# Minibinder design against a KH-domain protein

Target sequence: MFNISDVVNFHNYKIPNYSKLVEFLVEPLLESPKSLSVDCEKIKSSQKVWVRLAINEVDKGRVYGKGGRNIQAIRTILITAASTVGQSLYLDIYNKLNKNTYS

Starting binder, 76 residues: SDKEDEEEKRASKFEARLKEAVKKWLKKQGENEEEVEEIVEEVVEPLMALAKAMGKDPEKLERFAKKIAKFFFGSD

Modelled complex:
């Protein structure tokens, strides 16, 4: 029995797992890898994919890198992977809310 | 200087592994050889930039290499 996802991924052609790819690229940069949250939304009426990355404030500098070099590299990799399957990808970074000592 | 030579050899070897991994993945996607070469350079350069951003922490670099290999080579 085959399913619809197999038809879309005919033979070795398949849509990348963007959440997993973002985790792979970002997690090594973090002090707290388990604090990483990724959300991926495909807009039904288009080939647009929206990826939202939530990280702790203390890790944002590491993810962005000096002059934004790290985040730009991450965007380039993701956008290139999406282009191989005809998709346009957008990446946004947010602060992750924590229960901590700040009031 | 001999430590610098060793690091350069390690970096060159790592870059070669990334290029091979990305090429294999793109060929599985059905891209022709000319398109593979163009896309490989667009992906490998930012991957190397991220690897350099991990600095001299070998544990972070090893984790990065394993995760990238897993994505491009599949389950492993």

The target is a predicted RNA-binding protein with a KH domain, from Candidatus Atelocyanobacterium thalassa. Its site spans two helical stretches, one carrying Leu21, Phe24, Leu25 and Pro28, the other Ala73, Ile77, Thr80 and Thr84, beside a loop running from Asn12 to Asn17. The starting binder meets this largely hydrophobic surface with three helices.

Every structure and binding outcome here comes from computation rather than experiment. Each candidate modifies the working design, the best so far. Below, target residues are labelled as such; all others belong to the binder.

## Candidate 1

When you put p.Pro46Ala + p.Lys60Gln + p.Phe71Leu into the binder, predicted affinity holds. Ala46 and Leu71 keep their predecessors' partners, and Gln60 removes a positive charge near target Arg62. Packing around target Phe24 and Leu25 grows, but Lys67 loses its salt bridge to target Glu27, so gains and losses may cancel. The starting binder remains the working design.

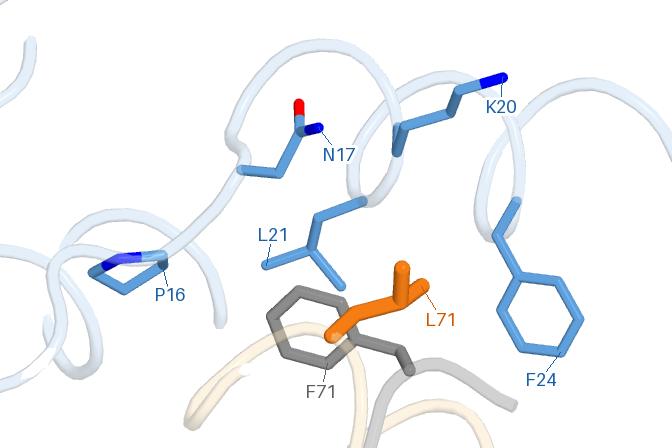
Close-up of p.Phe71Leu, old side chain gray and new orange, with target residues including Leu21 and Phe24 in blue. These views use one predicted model apiece and draw its polar contacts as dashes; the text follows the consensus of the predictions, so the two can differ.

## Candidate 2

The p.Gln29Ser + p.Phe64Arg + p.Lys67Tyr variant looks, in prediction, like a worse binder than the working design and is dropped. It cannot be placed reliably, so its contacts are unknown. One possible cost is putting a charge where Phe64 covered target Leu25 and Pro28.

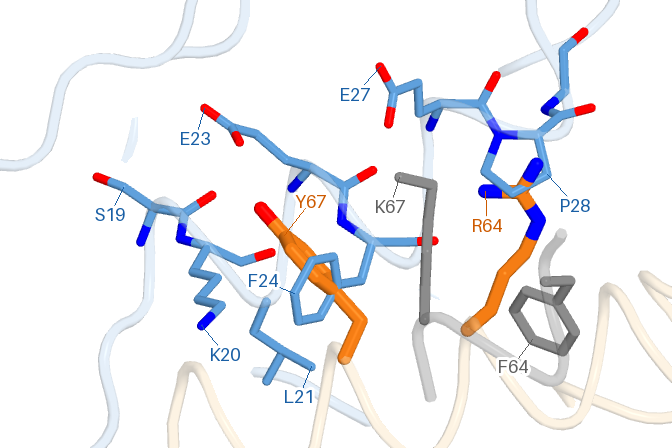
p.Lys67Tyr and p.Phe64Arg, overlaid on the earlier pose, near target Phe24, Glu27 and Pro28.

## Candidate 3

When p.Glu42Thr + p.Pro46Tyr + p.Leu47Phe is introduced, the modelled complex is weaker, and its geometry is uncertain. Pro46 and Leu47 both rest against target Ile77, where two aromatic rings may be too bulky. The working design stands.

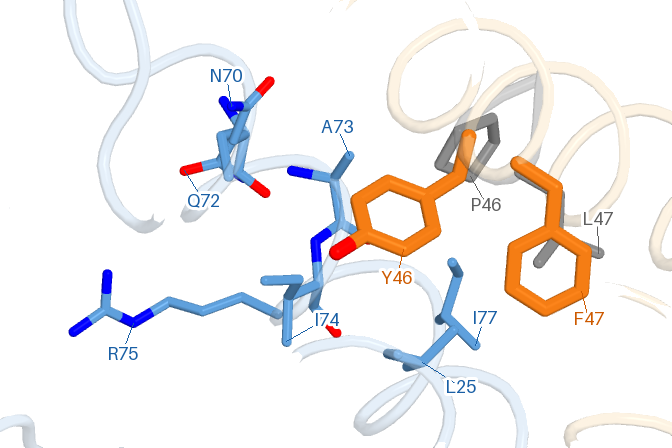
p.Pro46Tyr and p.Leu47Phe, overlaid on the earlier pose, near target Ala73, Ile74 and Ile77.

## Candidate 4

Once p.Gln29Leu + p.Phe71Val is in the sequence, affinity is expected to be lower. No dependable pose emerges. Leucine cannot reproduce Gln29's hydrogen bond to the backbone of target Lys14, and valine may fall short of target Leu21 and Phe24. Neither is kept.

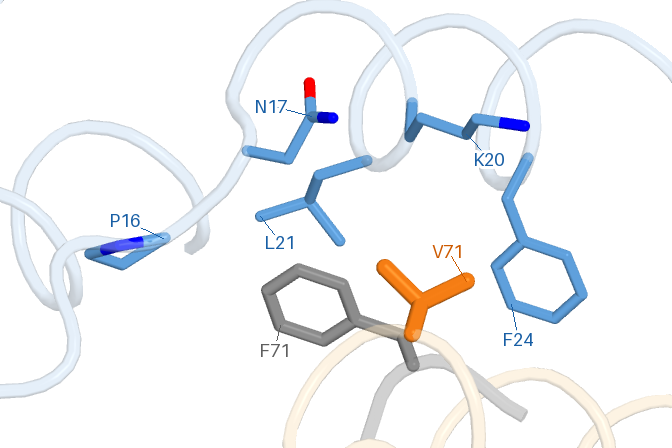
p.Phe71Val beside target Pro16, Leu21 and Phe24.

## Candidate 5

Putting p.Ala49Arg + p.Lys67Tyr + p.Phe71Arg into the binder lowers predicted affinity, and the candidate is discarded. Its placement is unresolved, but tyrosine lacks the charge to pair with target Glu27, and arginine plausibly suits Phe71's hydrophobic patch poorly.

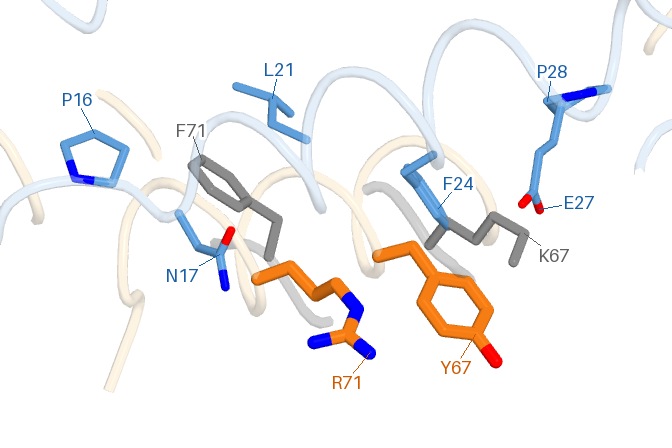
p.Phe71Arg and p.Lys67Tyr with target Leu21, Phe24 and Glu27.

## Candidate 6

The p.Glu31Lys + p.Val43Leu variant is predicted to bind better than the working design. Glu31 only grazed target Thr84, whereas Lys31 lies against it and hydrogen-bonds to its backbone. Leu43, longer than valine, reaches target Ile77 as well as Thr80. Leu26 and Ile39 also close on target Thr84. Either substitution could be responsible, and both carry forward.

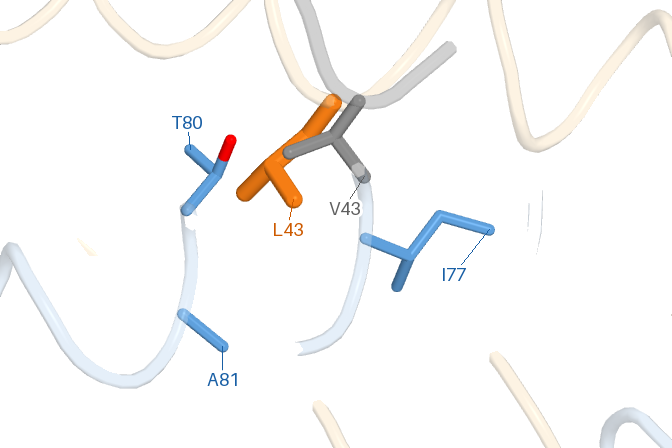
p.Val43Leu with target Ile77, Thr80 and Ala81.

## Candidate 7

When p.Leu26Arg + p.Glu42Ser is introduced, the computed complex is much weaker. Arg26 still meets target Thr84, and position 42 remains peripheral. However, Gln29 and Lys31 lose their hydrogen bonds to that threonine, and Trp25 leaves target Ala81, suggesting a disturbed cluster. The pair is dropped.

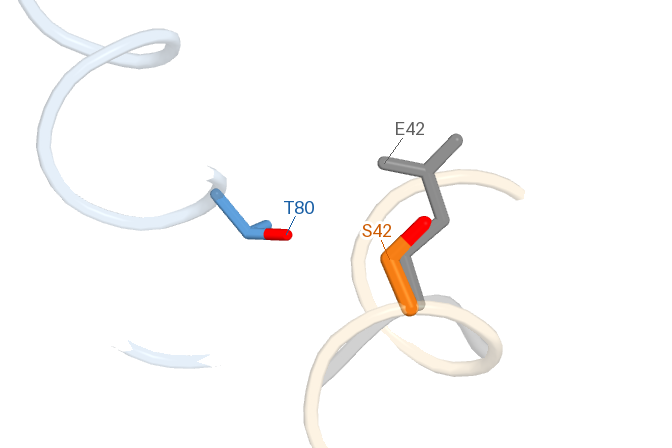
p.Glu42Ser beside target Thr80.

## Candidate 8

Once p.Leu47Ile + p.Ser75Glu is in the sequence, predicted affinity is higher. Ile47 touches target Ile77 just as leucine did, and position 75 has no lasting contact before or after, so the contacts leave the gain unexplained. Both join the working design.

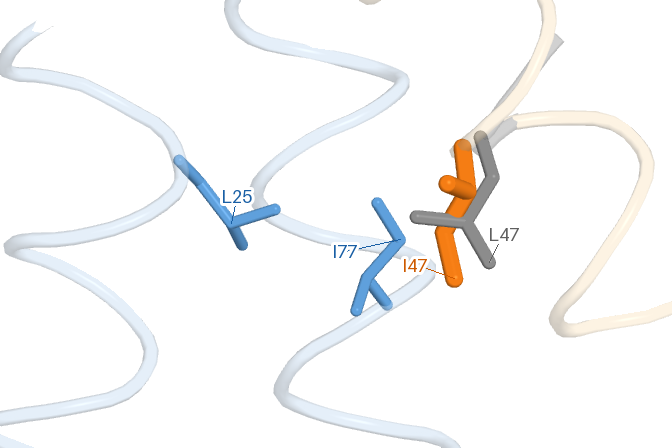
p.Leu47Ile with target Leu25 and Ile77.

## Candidate 9

When you put p.Phe71Leu + p.Asp76Asn into the binder, predicted affinity falls sharply. Leu71 retains target Leu21 but loses target Pro16, while position 76 stays unengaged. The binder shifts, giving up contacts with target Ala81 and Thr84. Leu71 was tolerated in candidate 1, so any cost it has probably depends on context. Neither substitution is kept.

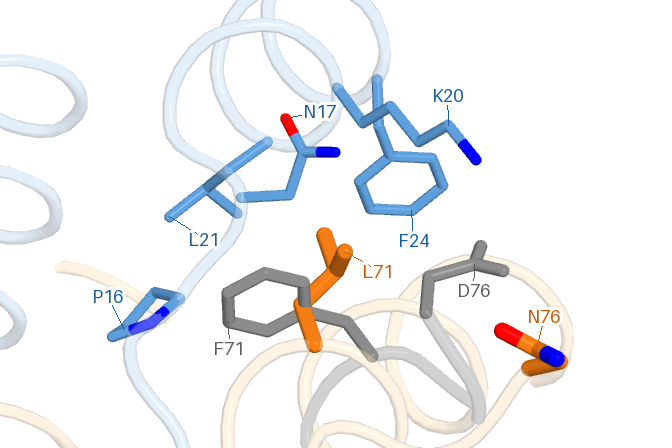
p.Phe71Leu and p.Asp76Asn with target Pro16, Leu21 and Phe24.

## Candidate 10

The p.Trp25Tyr + p.Gln29Arg variant looks like a far worse binder in the prediction and is set aside. Trp25's contact with target Ala81 and Gln29's hydrogen bond to target Thr84 give way to glancing contacts, which may loosen the first helix's hold.

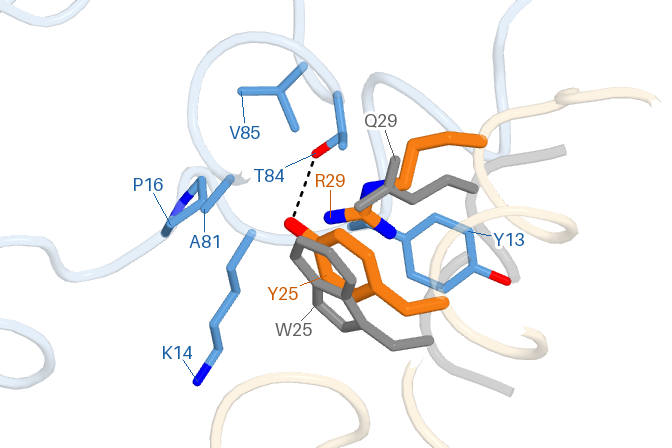
p.Gln29Arg and p.Trp25Tyr near target Tyr13, Ala81 and Thr84.

## Candidate 11

With p.Gln29His + p.Pro46Ile introduced, the modelled complex is much weaker, with no trustworthy arrangement to inspect. Branched isoleucine might crowd the target helix where proline fitted, and histidine might miss the hydrogen bond to target Thr84. The working design stands.

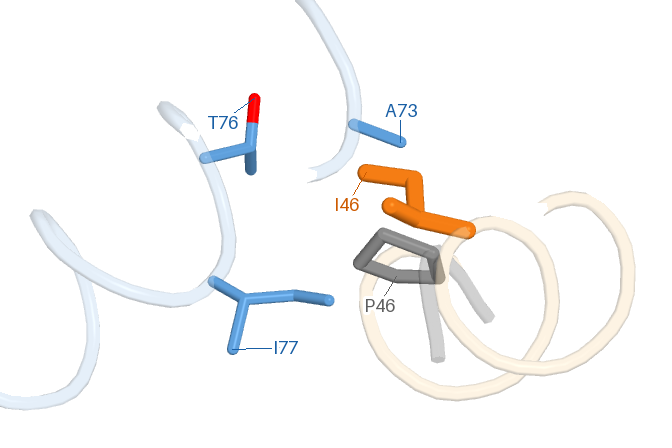
p.Pro46Ile with target Ala73, Thr76 and Ile77.

## Candidate 12

Once p.Leu50Trp + p.Met54Ile is in the sequence, affinity is expected to be far lower. Trp50 gives up target Asn70 and Ala73, reaches target Phe24 and Pro28, and bonds to the backbone of target Leu25. Ile54 adds target Leu29. Yet the Gln29 hydrogen bond and Lys67 salt bridge disappear, so the added bulk may spoil the fit elsewhere. Both are discarded.

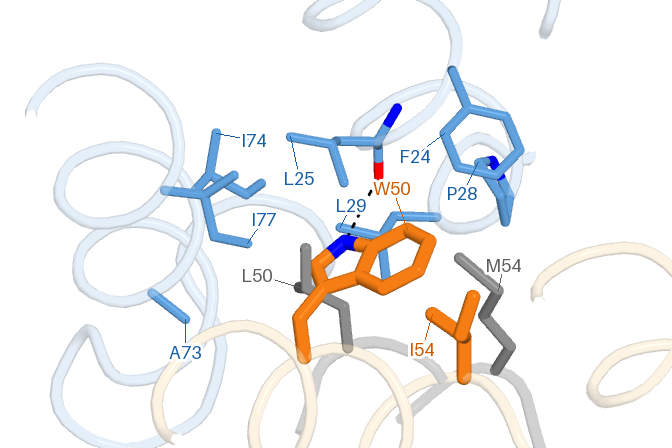
p.Leu50Trp and p.Met54Ile among target Phe24, Leu25, Pro28 and Leu29.

## Candidate 13

Putting p.Leu26Glu + p.Glu42Asp + p.Ala53Asp into the binder greatly lowers predicted affinity. Asp53 gains a salt bridge to target Arg69 and a hydrogen bond to target Asn70. Glu26 bonds to target Thr84 while Gln29 lets go, and Asp42 stays marginal. Stripping water from the new carboxylates may cost more than their bonds repay. None is kept.

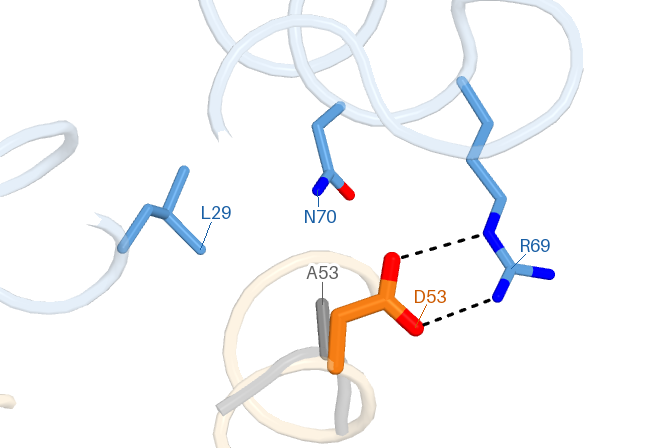
p.Ala53Asp with target Leu29, Arg69 and Asn70.

## Candidate 14

The p.Phe72Ile + p.Asp76Ser variant is predicted to bind worse than the working design. Ile72 finds target Ala81, while position 76 remains free. The binder moves, gaining contact with target Lys20 and Phe24 but losing interactions made by Trp25, Gln29 and Lys67. The exchange appears unfavorable and is not adopted.

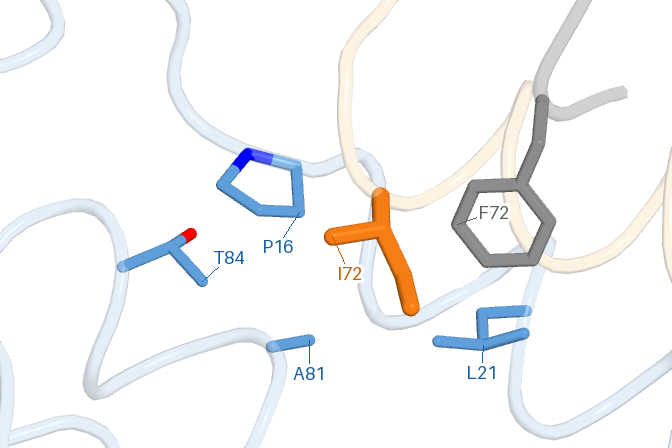
p.Phe72Ile near target Leu21 and Ala81, with the old binder overlaid on the new pose.

## Candidate 15

When p.Pro46Ala + p.Gly74Pro is introduced, the computed complex is much weaker. Ala46 keeps proline's partners, and position 74 still has no stable contact. Glu42 gains target Thr76 and Ile39 loses target Thr84, which hardly explains so large a drop. The working design is unchanged.

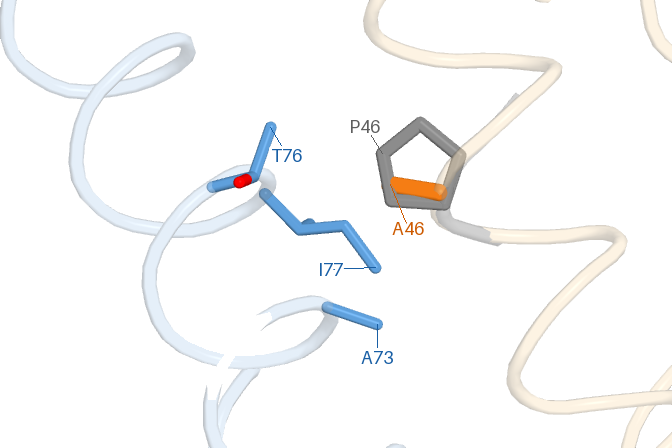
p.Pro46Ala facing target Ala73, Thr76 and Ile77.

## Candidate 16

Once p.Phe72Ala + p.Gly74Pro is in the sequence, predicted affinity is higher. The pose changes, and position 74, previously unengaged, lies along target Lys14, Ile15 and Pro16. Ala72 only brushes the surface. Phe64 and Ile68 gain target Phe24, while Trp25, Leu26 and Gln29 lose their contacts. Pro74 found no partner in candidate 15, so removing the Phe72 ring may let it approach the target loop. Both carry forward.

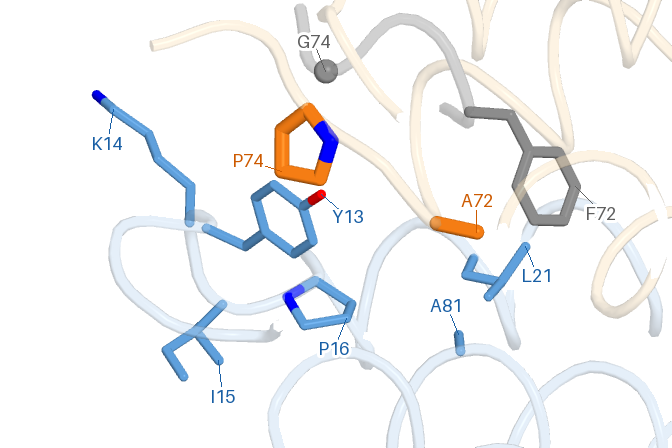
p.Gly74Pro and p.Phe72Ala with target Lys14, Ile15, Pro16 and Leu21.

## Candidate 17

When you put p.Gln29Arg + p.Pro46Ala + p.Asp76Asn into the binder, predicted affinity rises. Positions 29 and 76 had no stable partners. Now Arg29 lies against target Tyr13 and Thr84, hydrogen-bonding to that threonine and the backbone of target Lys14, while Asn76 bonds to the backbone of target Asn12 and Lys14. Ala46 preserves the existing contacts. Each substitution appeared earlier in a losing candidate, so the new pose may be what brings these hydrogen-bond donors within reach. All three enter the working design.

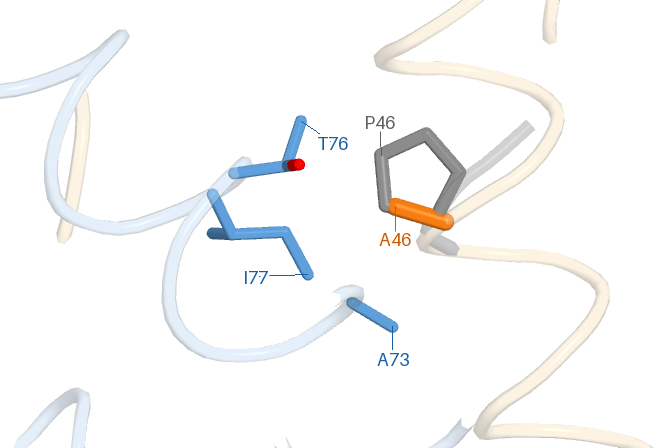
p.Pro46Ala alongside target Ala73, Thr76 and Ile77.

## Candidate 18

The p.Arg10Leu + p.Val40Gly + p.Lys67Arg variant looks, in prediction, like neither a better nor a worse binder. Positions 10 and 40 have no lasting target contact either way, and Arg67 leans on target Phe24 as lysine did, which may explain the tie. The working design stands.

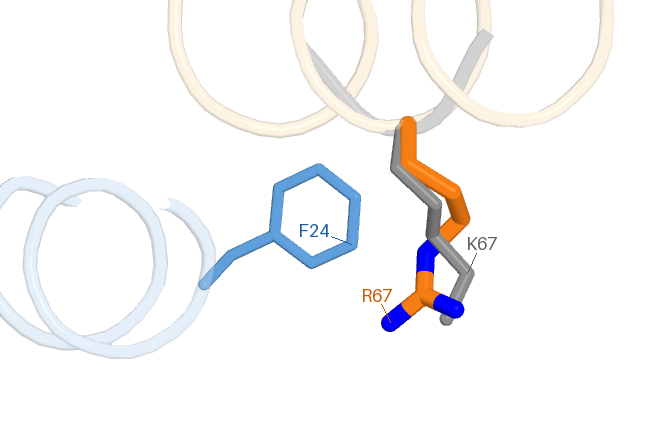
p.Lys67Arg beside target Phe24.

## The final design

Candidate 17 is the best overall. It is predicted to bind far better than the starting binder, and its interface is modelled with confidence. It carries p.Gln29Arg + p.Glu31Lys + p.Val43Leu + p.Pro46Ala + p.Leu47Ile + p.Phe72Ala + p.Gly74Pro + p.Ser75Glu + p.Asp76Asn.

Final sequence: SDKEDEEEKRASKFEARLKEAVKKWLKKRGKNEEEVEEIVEELVEAIMALAKAMGKDPEKLERFAKKIAKFAFPEN

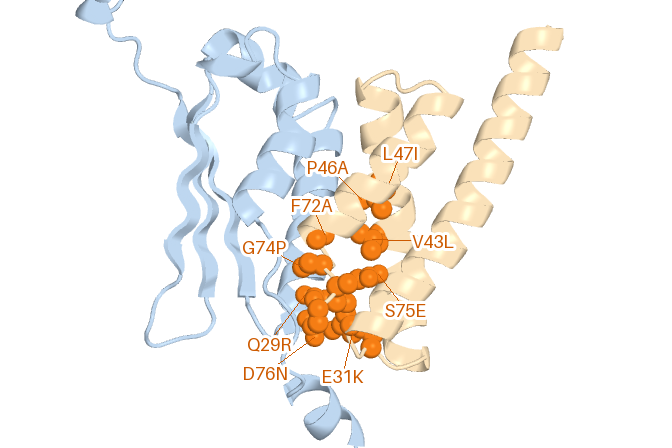
The final complex, target pale blue and binder pale orange, with side chains that differ from the start as orange spheres.

## What this target wants

The predictions favor a hydrophobic core of well-matched sizes. Aliphatic Leu43, Ile47 and Leu50 follow the target helix around Ile77, with a compact alanine or proline at binder position 46. Met54, Phe64, Ile68 and Phe71 cover the target patch formed by Leu21, Phe24, Leu25 and Pro28.

At the rim, they favor long, basic side chains at 29 and 31 near target Thr84, and a tail that follows the target loop: small Ala72, Pro74 for packing and Asn76 for hydrogen bonds to the backbone. These features arrive in combinations, and several also occur in poorer candidates, so they are best treated as a set.

The predictions disfavor candidates with extra bulk at 46 or 50, or charge at 26, 64 or 71, although none of these substitutions is tested alone. New contacts, even salt bridges, can accompany lower predicted affinity, so each needs weighing against what the rest of the interface gives up.